A helical minibinder on an endoglucanase from Acetivibrio cellulolyticus

The binder covered a patch of β-strands, together with the loops and a short helical turn at their edges, on an endoglucanase from Acetivibrio cellulolyticus. The surface mixed exposed leucines and a tyrosine with small polar residues, scattered charges and accessible backbone. The binder, 71 residues long, approached it with its first and third helices.

Target sequence, possibly a single domain of the enzyme: MQTGFNLSIDTVEGNPGSSVVVPVKLSGISKNGISTADFTVTYDATKLEYISGDAGSIVTNPGVNFGINKESDGKLKVLFLDYTMSTGYISTDGVFANLNFNIKSSAAIGSKAEVSISGTPTFGDSTLTPVVAKVTNGAVNLE

Starting binder sequence: NEEARKAYEGLTRKASLILDSEEVLERMEELFEKVLAEAEENGDTMEEFEEEFAKKVRDLLLELLAELDKQ

This is the structural model for those sequences.
Amino acid sequence: MQTGFNLSIDTVEGNPGSSVVVPVKLSGISKNGISTADFTVTYDATKLEYISGDAGSIVTNPGVNFGINKESDGKLKVLFLDYTMSTGYISTDGVFANLNFNIKSSAAIGSKAEVSISGTPTFGDSTLTPVVAKVTNGAVNLE
Amino acid sequence: NEEARKAYEGLTRKASLILDSEEVLERMEELFEKVLAEAEENGDTMEEFEEEFAKKVRDLLLELLAELDKQ
Repeated sequence: MQTGFNLSIDTVEGNPGSSVVVPVKLSGISKNGISTADFTVTYDATKLEYISGDAGSIVTNPGVNFGINKESDGKLKVLFLDYTMSTGYISTDGVFANLNFNIKSSAAIGSKAEVSISGTPTFGDSTLTPVVAKVTNGAVNLE
Repeated sequence: NEEARKAYEGLTRKASLILDSEEVLERMEELFEKVLAEAEENGDTMEEFEEEFAKKVRDLLLELLAELDKQ
């Protein structure tokens, strides 16, 4: 059983030549919520082509608060910044981001493309107190 | 324009939790002045100004974090 605050990337299945969605999730959010988030996702660019990243259902005011950029093939920077003093923090566990990939047709069936958190993610709650996340990495299993 | 300055200071504290650097502070002040002038010209509400400023700060932080990763 994992307790406390968690940042997790799902493991999903997909076929070479098709697209796939990899959810990124938060769990164990305290009563103080999450007001800032900054982390890097790395993914196996020999097997995956990044299309886009969408804010998940738990993200408040995503058109303002959420951003994700591909820094290079295989590296994404994800940012959440709630500008409000009291009402805009994330308060519900669930999907924080959905990462959309194409699976390269050249990728081998039976292999896996890792999707991982790189470095230490930075989170802050609504009182601007740092929150330490336990990280679980994910993957796309090619079938 | 005390309300706008308070919004600026509040967002600066949050931005510093993400990236604590003099460049962020300098760039945020430039953004603040630019976005505020545009908001006043357009007749934006305080909320409209705050949201536009927050979007620009978010994009600035993404840019600067990417630049740090290249070093």

All the structures and binding effects described here were computed, and none was measured. Each variant was built on and compared with the best design so far, called the template. Substituted positions always belong to the binder.

The first variant combined K to P at position 55, L to A at position 65 and A to S at position 66, all in the third helix. K55 had rested against the target's V64 and A66 against its E71, while L65 only grazed D38, E71 and K77. The variant was predicted to bind far more weakly, and no reliable model of the complex emerged. Proline lacks the amide hydrogen that a helix needs and may have distorted this one, although its effect could not be separated from the other changes.

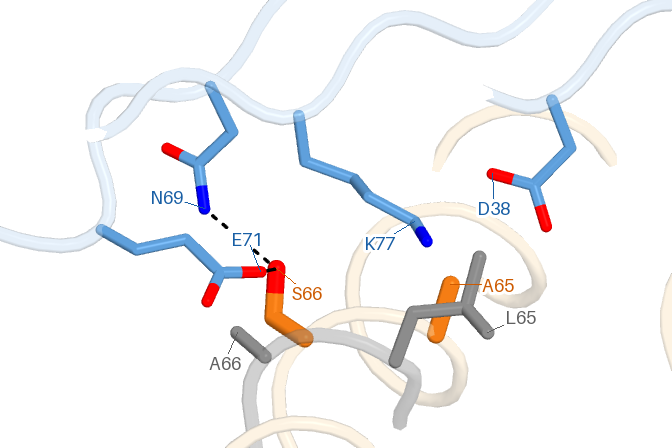
A to S at position 66 and L to A at position 65 near target D38, N69, E71 and K77, with old side chains in gray, new ones in orange and target residues in blue. The close-ups each come from a single predicted structure, whose polar contacts are dashed; the text follows the consensus of the predictions, so the two can differ.

A to I at position 7 altered a site in the first helix that had no consistent contact with the target. The substitution was predicted to diminish binding. Isoleucine found no steady partner either, and on the other helix E51 lost its hydrogen bond to the target's N61. Nothing around position 7 itself explained the result.

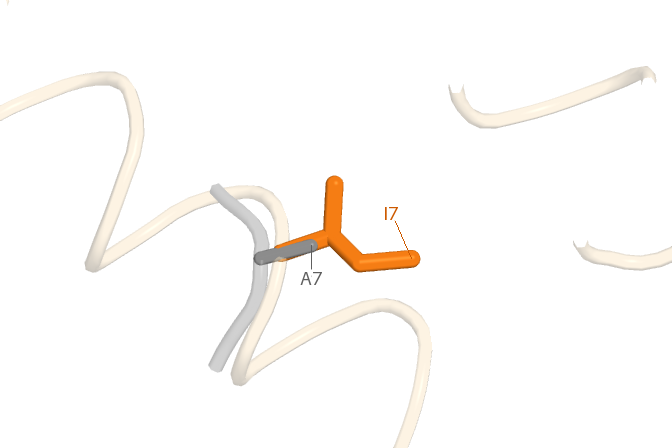
A to I at position 7, with no target residue near enough to be drawn.

L to A at position 11, E to G at position 50 and L to Y at position 62 were made together. L11 had lain against the target's L81 and Y83, E50 against Y83, and L62 against G67, K77 and L79. Predicted binding was much worse, and the binder could not be placed with confidence. Alanine removed nonpolar surface, glycine tends to loosen helices, and tyrosine added bulk and a hydroxyl group, so any of them could have contributed.

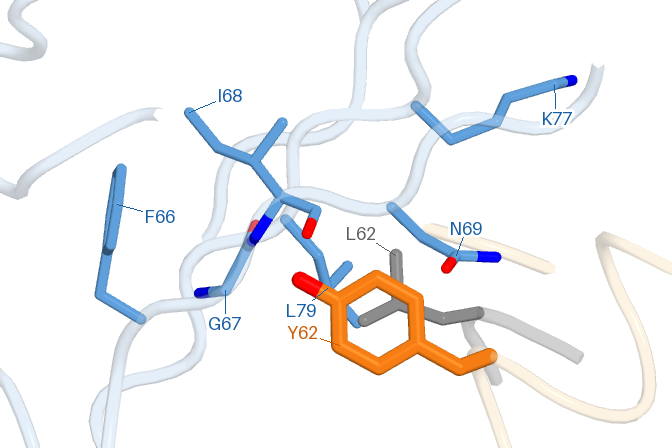
L to Y at position 62 beside target residues F66 to N69, K77 and L79.

I to F at position 18 replaced a side chain seated among the target's T36, D38, L79 and L81. This variant was predicted to bind much more weakly. The ring kept those neighbours and also reached A37, while the bond from the binder's E51 to N61 disappeared. Touching more of the target was evidently not enough, and the flat ring probably fitted the site less well than the compact isoleucine.

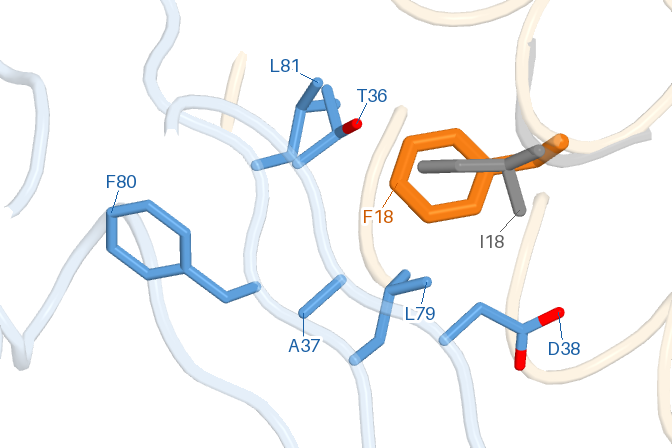
I to F at position 18 among target T36, A37, D38, L79, F80 and L81.

I to T at position 18 put a smaller, polar residue into the same site between T36, D38 and the target's leucines. It too was predicted to diminish binding greatly. Threonine touched only D38, the binder's K14 came away from L81, and E51 again lost N61. Taken with the phenylalanine result, this suggested that the site needed both the greasy character and the particular size of isoleucine.

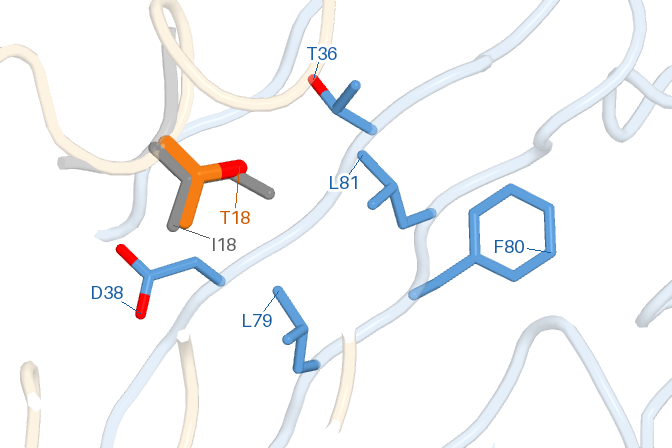
I to T at position 18 with target T36, D38, L79, F80 and L81.

Another variant paired R to G at position 58 with L to R at position 62. R58 had lain on the target's F66 and hydrogen bonded to the backbone of G63, V64 and F66, and L62 had covered G67, K77 and L79. The pair was predicted to bind far worse, leaving no dependable bound arrangement. Glycine could not supply the arginine's bonds, and the new arginine would have brought positive charge close to K77. Either could plausibly have been responsible.

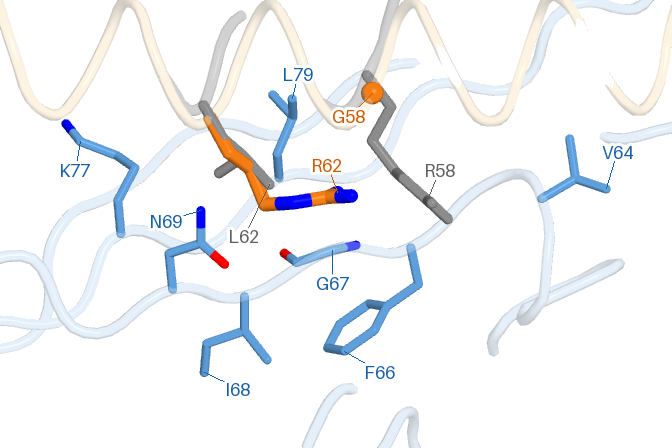
R to G at position 58 and L to R at position 62, laid onto the template's pose near target V64, F66, G67, K77 and L79.

L to F at position 17, I to K at position 18 and E to V at position 47 came next, as a set. L17 had leaned on the target's L128, I18 had occupied its site by L79 and L81, and E47 had brushed Y83. The set was predicted to diminish binding severely, and the position of the binder became uncertain. A lysine charge beside the leucines was a likely cause, given the sensitivity of position 18, but it was not tested alone.

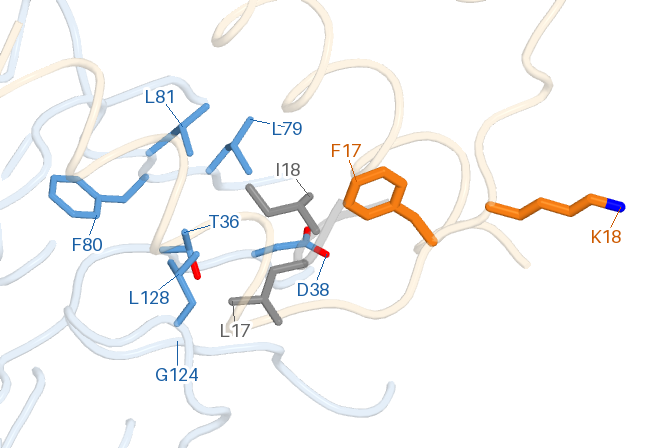
I to K at position 18 and L to F at position 17, laid onto the template's pose near target T36, D38, L79, L81 and L128.

E to F at position 47 exchanged a residue in only marginal contact with the target's Y83. Predicted binding was essentially unchanged, and the template was kept. The phenylalanine was just as loosely associated with Y83, so placing one aromatic ring near another apparently achieved little without close packing.

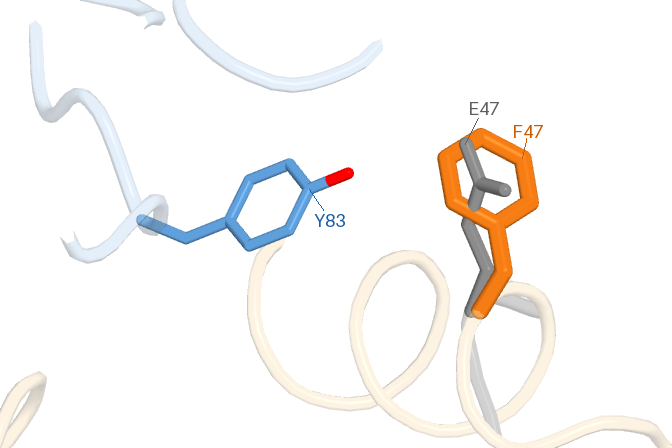
E to F at position 47 near target Y83.

V to F at position 57 enlarged a side chain that had only skimmed the target's L81. The variant was predicted to bind much more weakly, with no trustworthy placement on the target. A light contact need not mean spare room, and the ring may have collided with L81 or disturbed the packing of the binder's own helices.

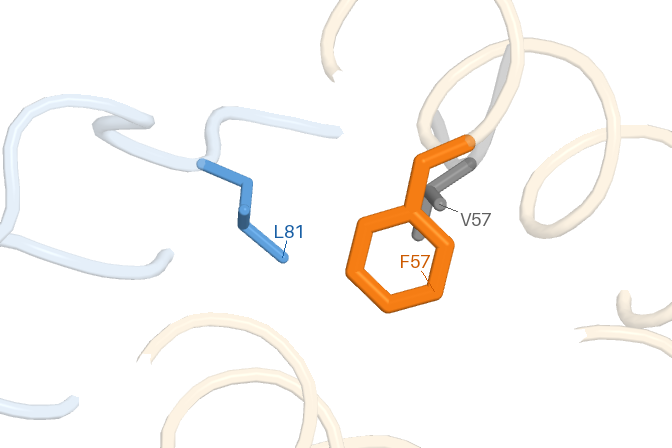
V to F at position 57 beside target L81.

G to N at position 10 was combined with E to Q at position 50. G10 had made no lasting contact, whereas E50 had lain against the target's Y83. This variant was predicted to bind far more tightly and became the template. N10 hydrogen bonded to the backbone of Y83 and packed against M85, while Q50 stayed on Y83. Asparagine seemed to offer the loop a partner where glycine had none, and a neutral glutamine may have been easier to bury than glutamate. The gain could be credited only to the pair.

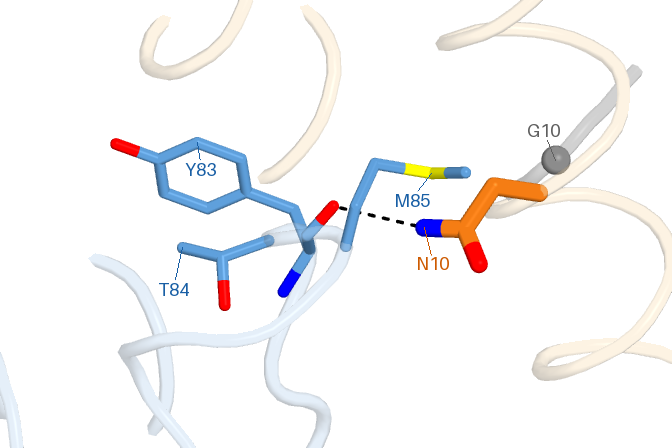
G to N at position 10 beside target Y83, T84 and M85.

L to F at position 62 changed the residue lying over the target's G67, K77 and L79. The substitution was predicted to boost binding and was carried forward. Phenylalanine retained these contacts and extended to I68 and N69, and the binder's L65 took over from L61 in packing against L79. Because G67 has no side chain, it probably left a flat stretch of strand that a ring could cover well. The earlier tyrosine here had come with other substitutions, so it had not been a clean test of a ring.

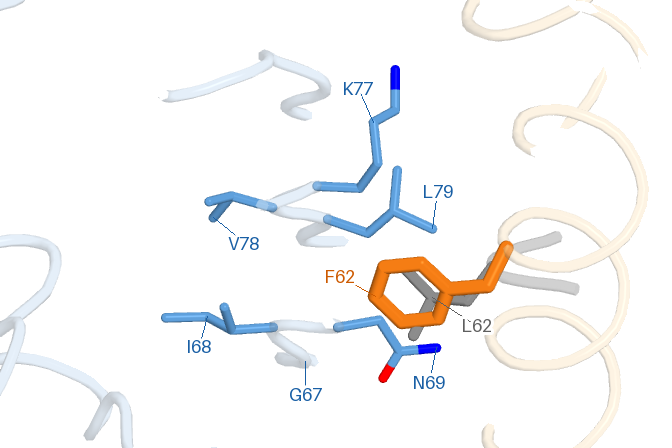
L to F at position 62 over target G67, I68, N69, K77, V78 and L79.

I to Y at position 18 was then tried with F to V at position 62. I18 had touched the target's T36, D38 and L79, and F62 had spanned G67 to N69, K77 and L79. The variant was predicted to bind far worse, and no convincing complex was obtained. Tyrosine may have crowded a site that had already been unsuited to phenylalanine, while valine was probably too short to cover the strand.

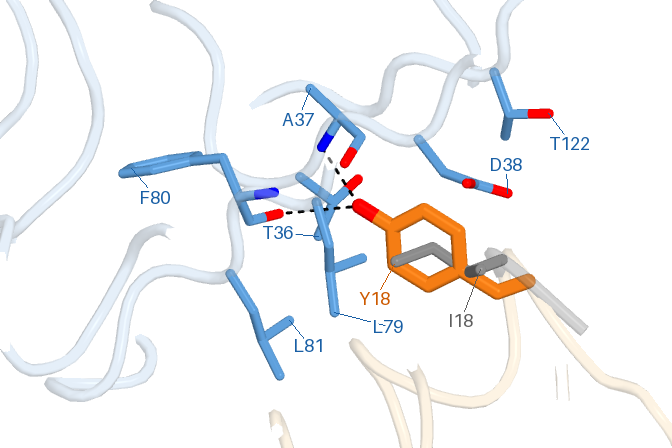
I to Y at position 18 among target T36, A37, D38, L79, L81 and T122.

L to I at position 11 reshaped a side chain that had contacted the target's L81 and Y83. The variant was predicted to bind about as well as the template and was not adopted. Isoleucine kept Y83 but lost L81, and the binder's I18 drew away from L79. The position appeared to tolerate a different hydrophobic shape of the same size.

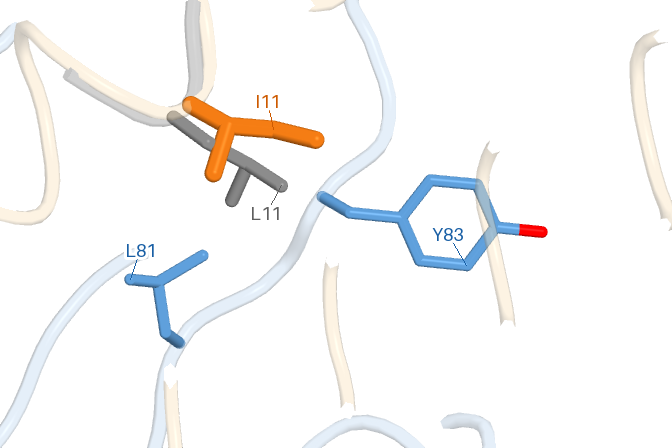
L to I at position 11 with target L81 and Y83.

K to E at position 6 reversed the charge of a residue at the fringe of the target's M85. No appreciable change in binding was predicted, and the lysine stayed. Glutamate remained equally peripheral, although the binder's L17 lost touch with L128. A largely solvent-exposed charge presumably mattered little here.

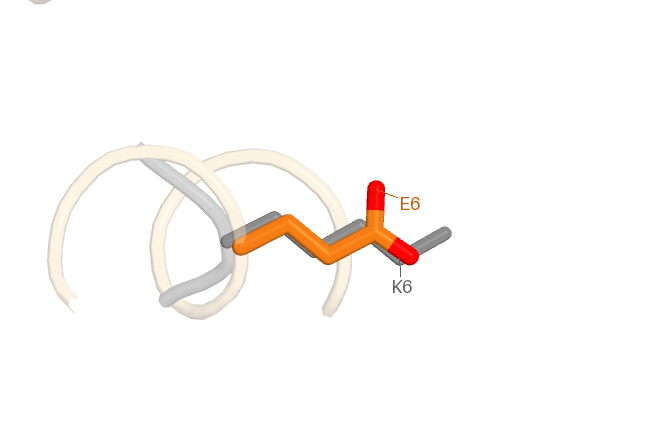
K to E at position 6, with no target residue close enough to appear.

Glutamates were introduced together by K to E at position 14, L to E at position 17 and F to E at position 62. K14 had packed against the target's T36, L81 and L128 and hydrogen bonded to the backbone of D82 and T84. L17 had touched L128, and F62 had covered the strand around G67. The variant was predicted to bind far more weakly and yielded no credible docked structure. Glutamate cannot donate hydrogen bonds to backbone carbonyls as lysine does, and it is costly to bury. Repulsion from the target's D38 and D82 may have added to the loss.

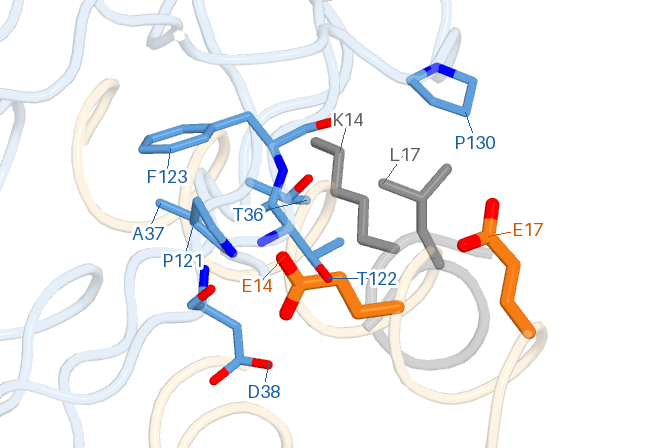
K to E at position 14 and L to E at position 17, laid onto the template's pose near target T36, D38, T122, F123 and P130.

L to R at position 17 replaced the leucine that rested on the target's L128. Predicted binding stayed about level, so the template was retained. Arginine instead lay along T36 and P130 and hydrogen bonded to the backbone of F123. The new interactions seemed to offset the lost one without surpassing it.

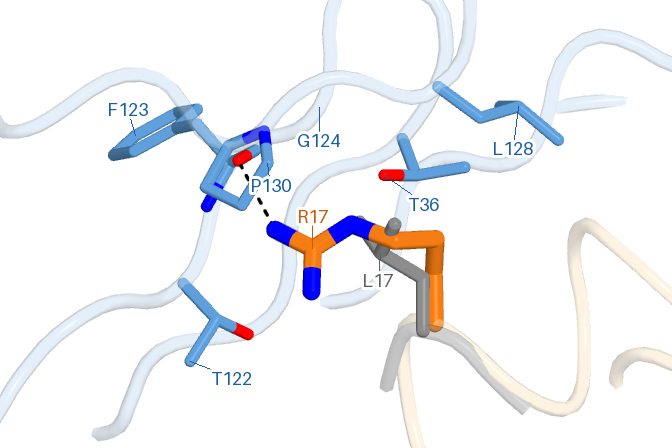
L to R at position 17 among target T36, F123, L128 and P130.

A to L at position 66 lengthened a residue that by then was scarcely in contact with the target's E71. The substitution was predicted to leave binding much as it was, and it was not kept. Leucine did pack against E71, but a hydrophobic group probably gained little from an exposed, charged neighbour.

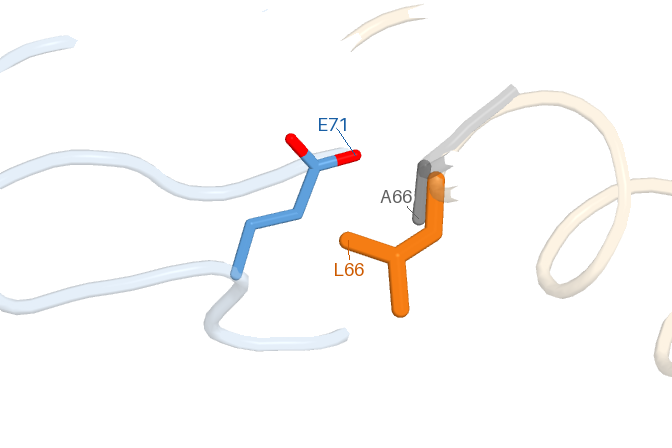
A to L at position 66 beside target E71.

A to I at position 7, E to K at position 51 and A to E at position 66 were made in one variant. A7 had no regular partner, E51 had packed against the target's V64 and Y83 and hydrogen bonded to Y83, and A66 had grazed E71. The combination was predicted to bind more tightly and became the template. I7 lightly touched M85, K51 kept the packing but not the hydrogen bond, and E66 lay against E71. The binder's E47 gained a hydrogen bond to Y83, Q50 gained one to its backbone, and L17 reached P130. Meanwhile N10 and R58 lost their bonds to the backbone of Y83 and G63, respectively, and L11 left Y83.

Lysine may have eased repulsion among the binder's glutamates, but no single substitution could be credited, and the contacts did not clearly explain the gain. Isoleucine at position 7 had been unfavourable alone on the earlier template, and E66 set like charges side by side.

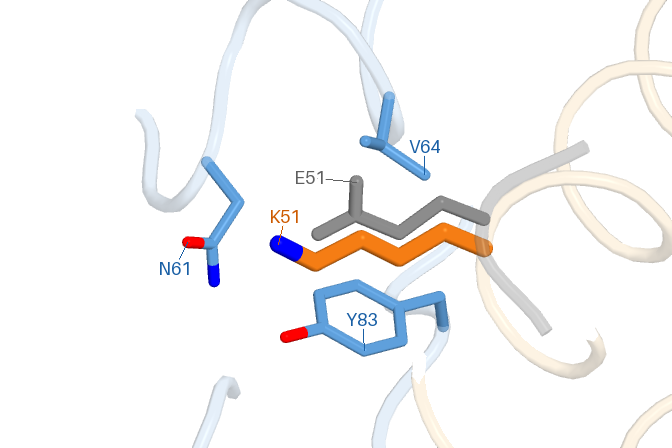
E to K at position 51 near target N61, V64 and Y83.

This design was the best overall, predicted to bind far more tightly than the start and with a confidently modelled interface. It carried the new residues I7, N10, Q50, K51, F62 and E66.

Final binder sequence: NEEARKIYENLTRKASLILDSEEVLERMEELFEKVLAEAEENGDTMEEFQKEFAKKVRDLLFELLEELDKQ

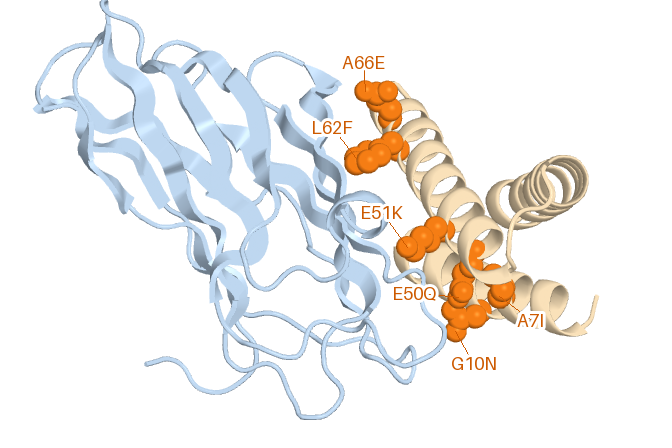
The whole final complex, with the target in pale blue, the binder in pale orange and side chains that differ from the start as orange spheres.

The predictions favored a binder that covered the target's L79 and L81 with closely fitted nonpolar side chains: isoleucine at position 18, a small residue such as valine at 57, leucine or isoleucine at 11, and phenylalanine at 62 extending over G67 to N69. Around this core, the preferred designs kept K14 and R58 as donors to the target's backbone, though neither was varied alone. They also surrounded the loop from Y83 to M85 with the neutral amides N10 and Q50, and held K51 against V64 and Y83. Positions 6, 17, 47 and 66 were more permissive. The predictions argued against a ring or a small polar residue at 18 and against a ring at 57, and, less specifically, against combinations that put charges into the nonpolar core or proline or glycine into the third helix.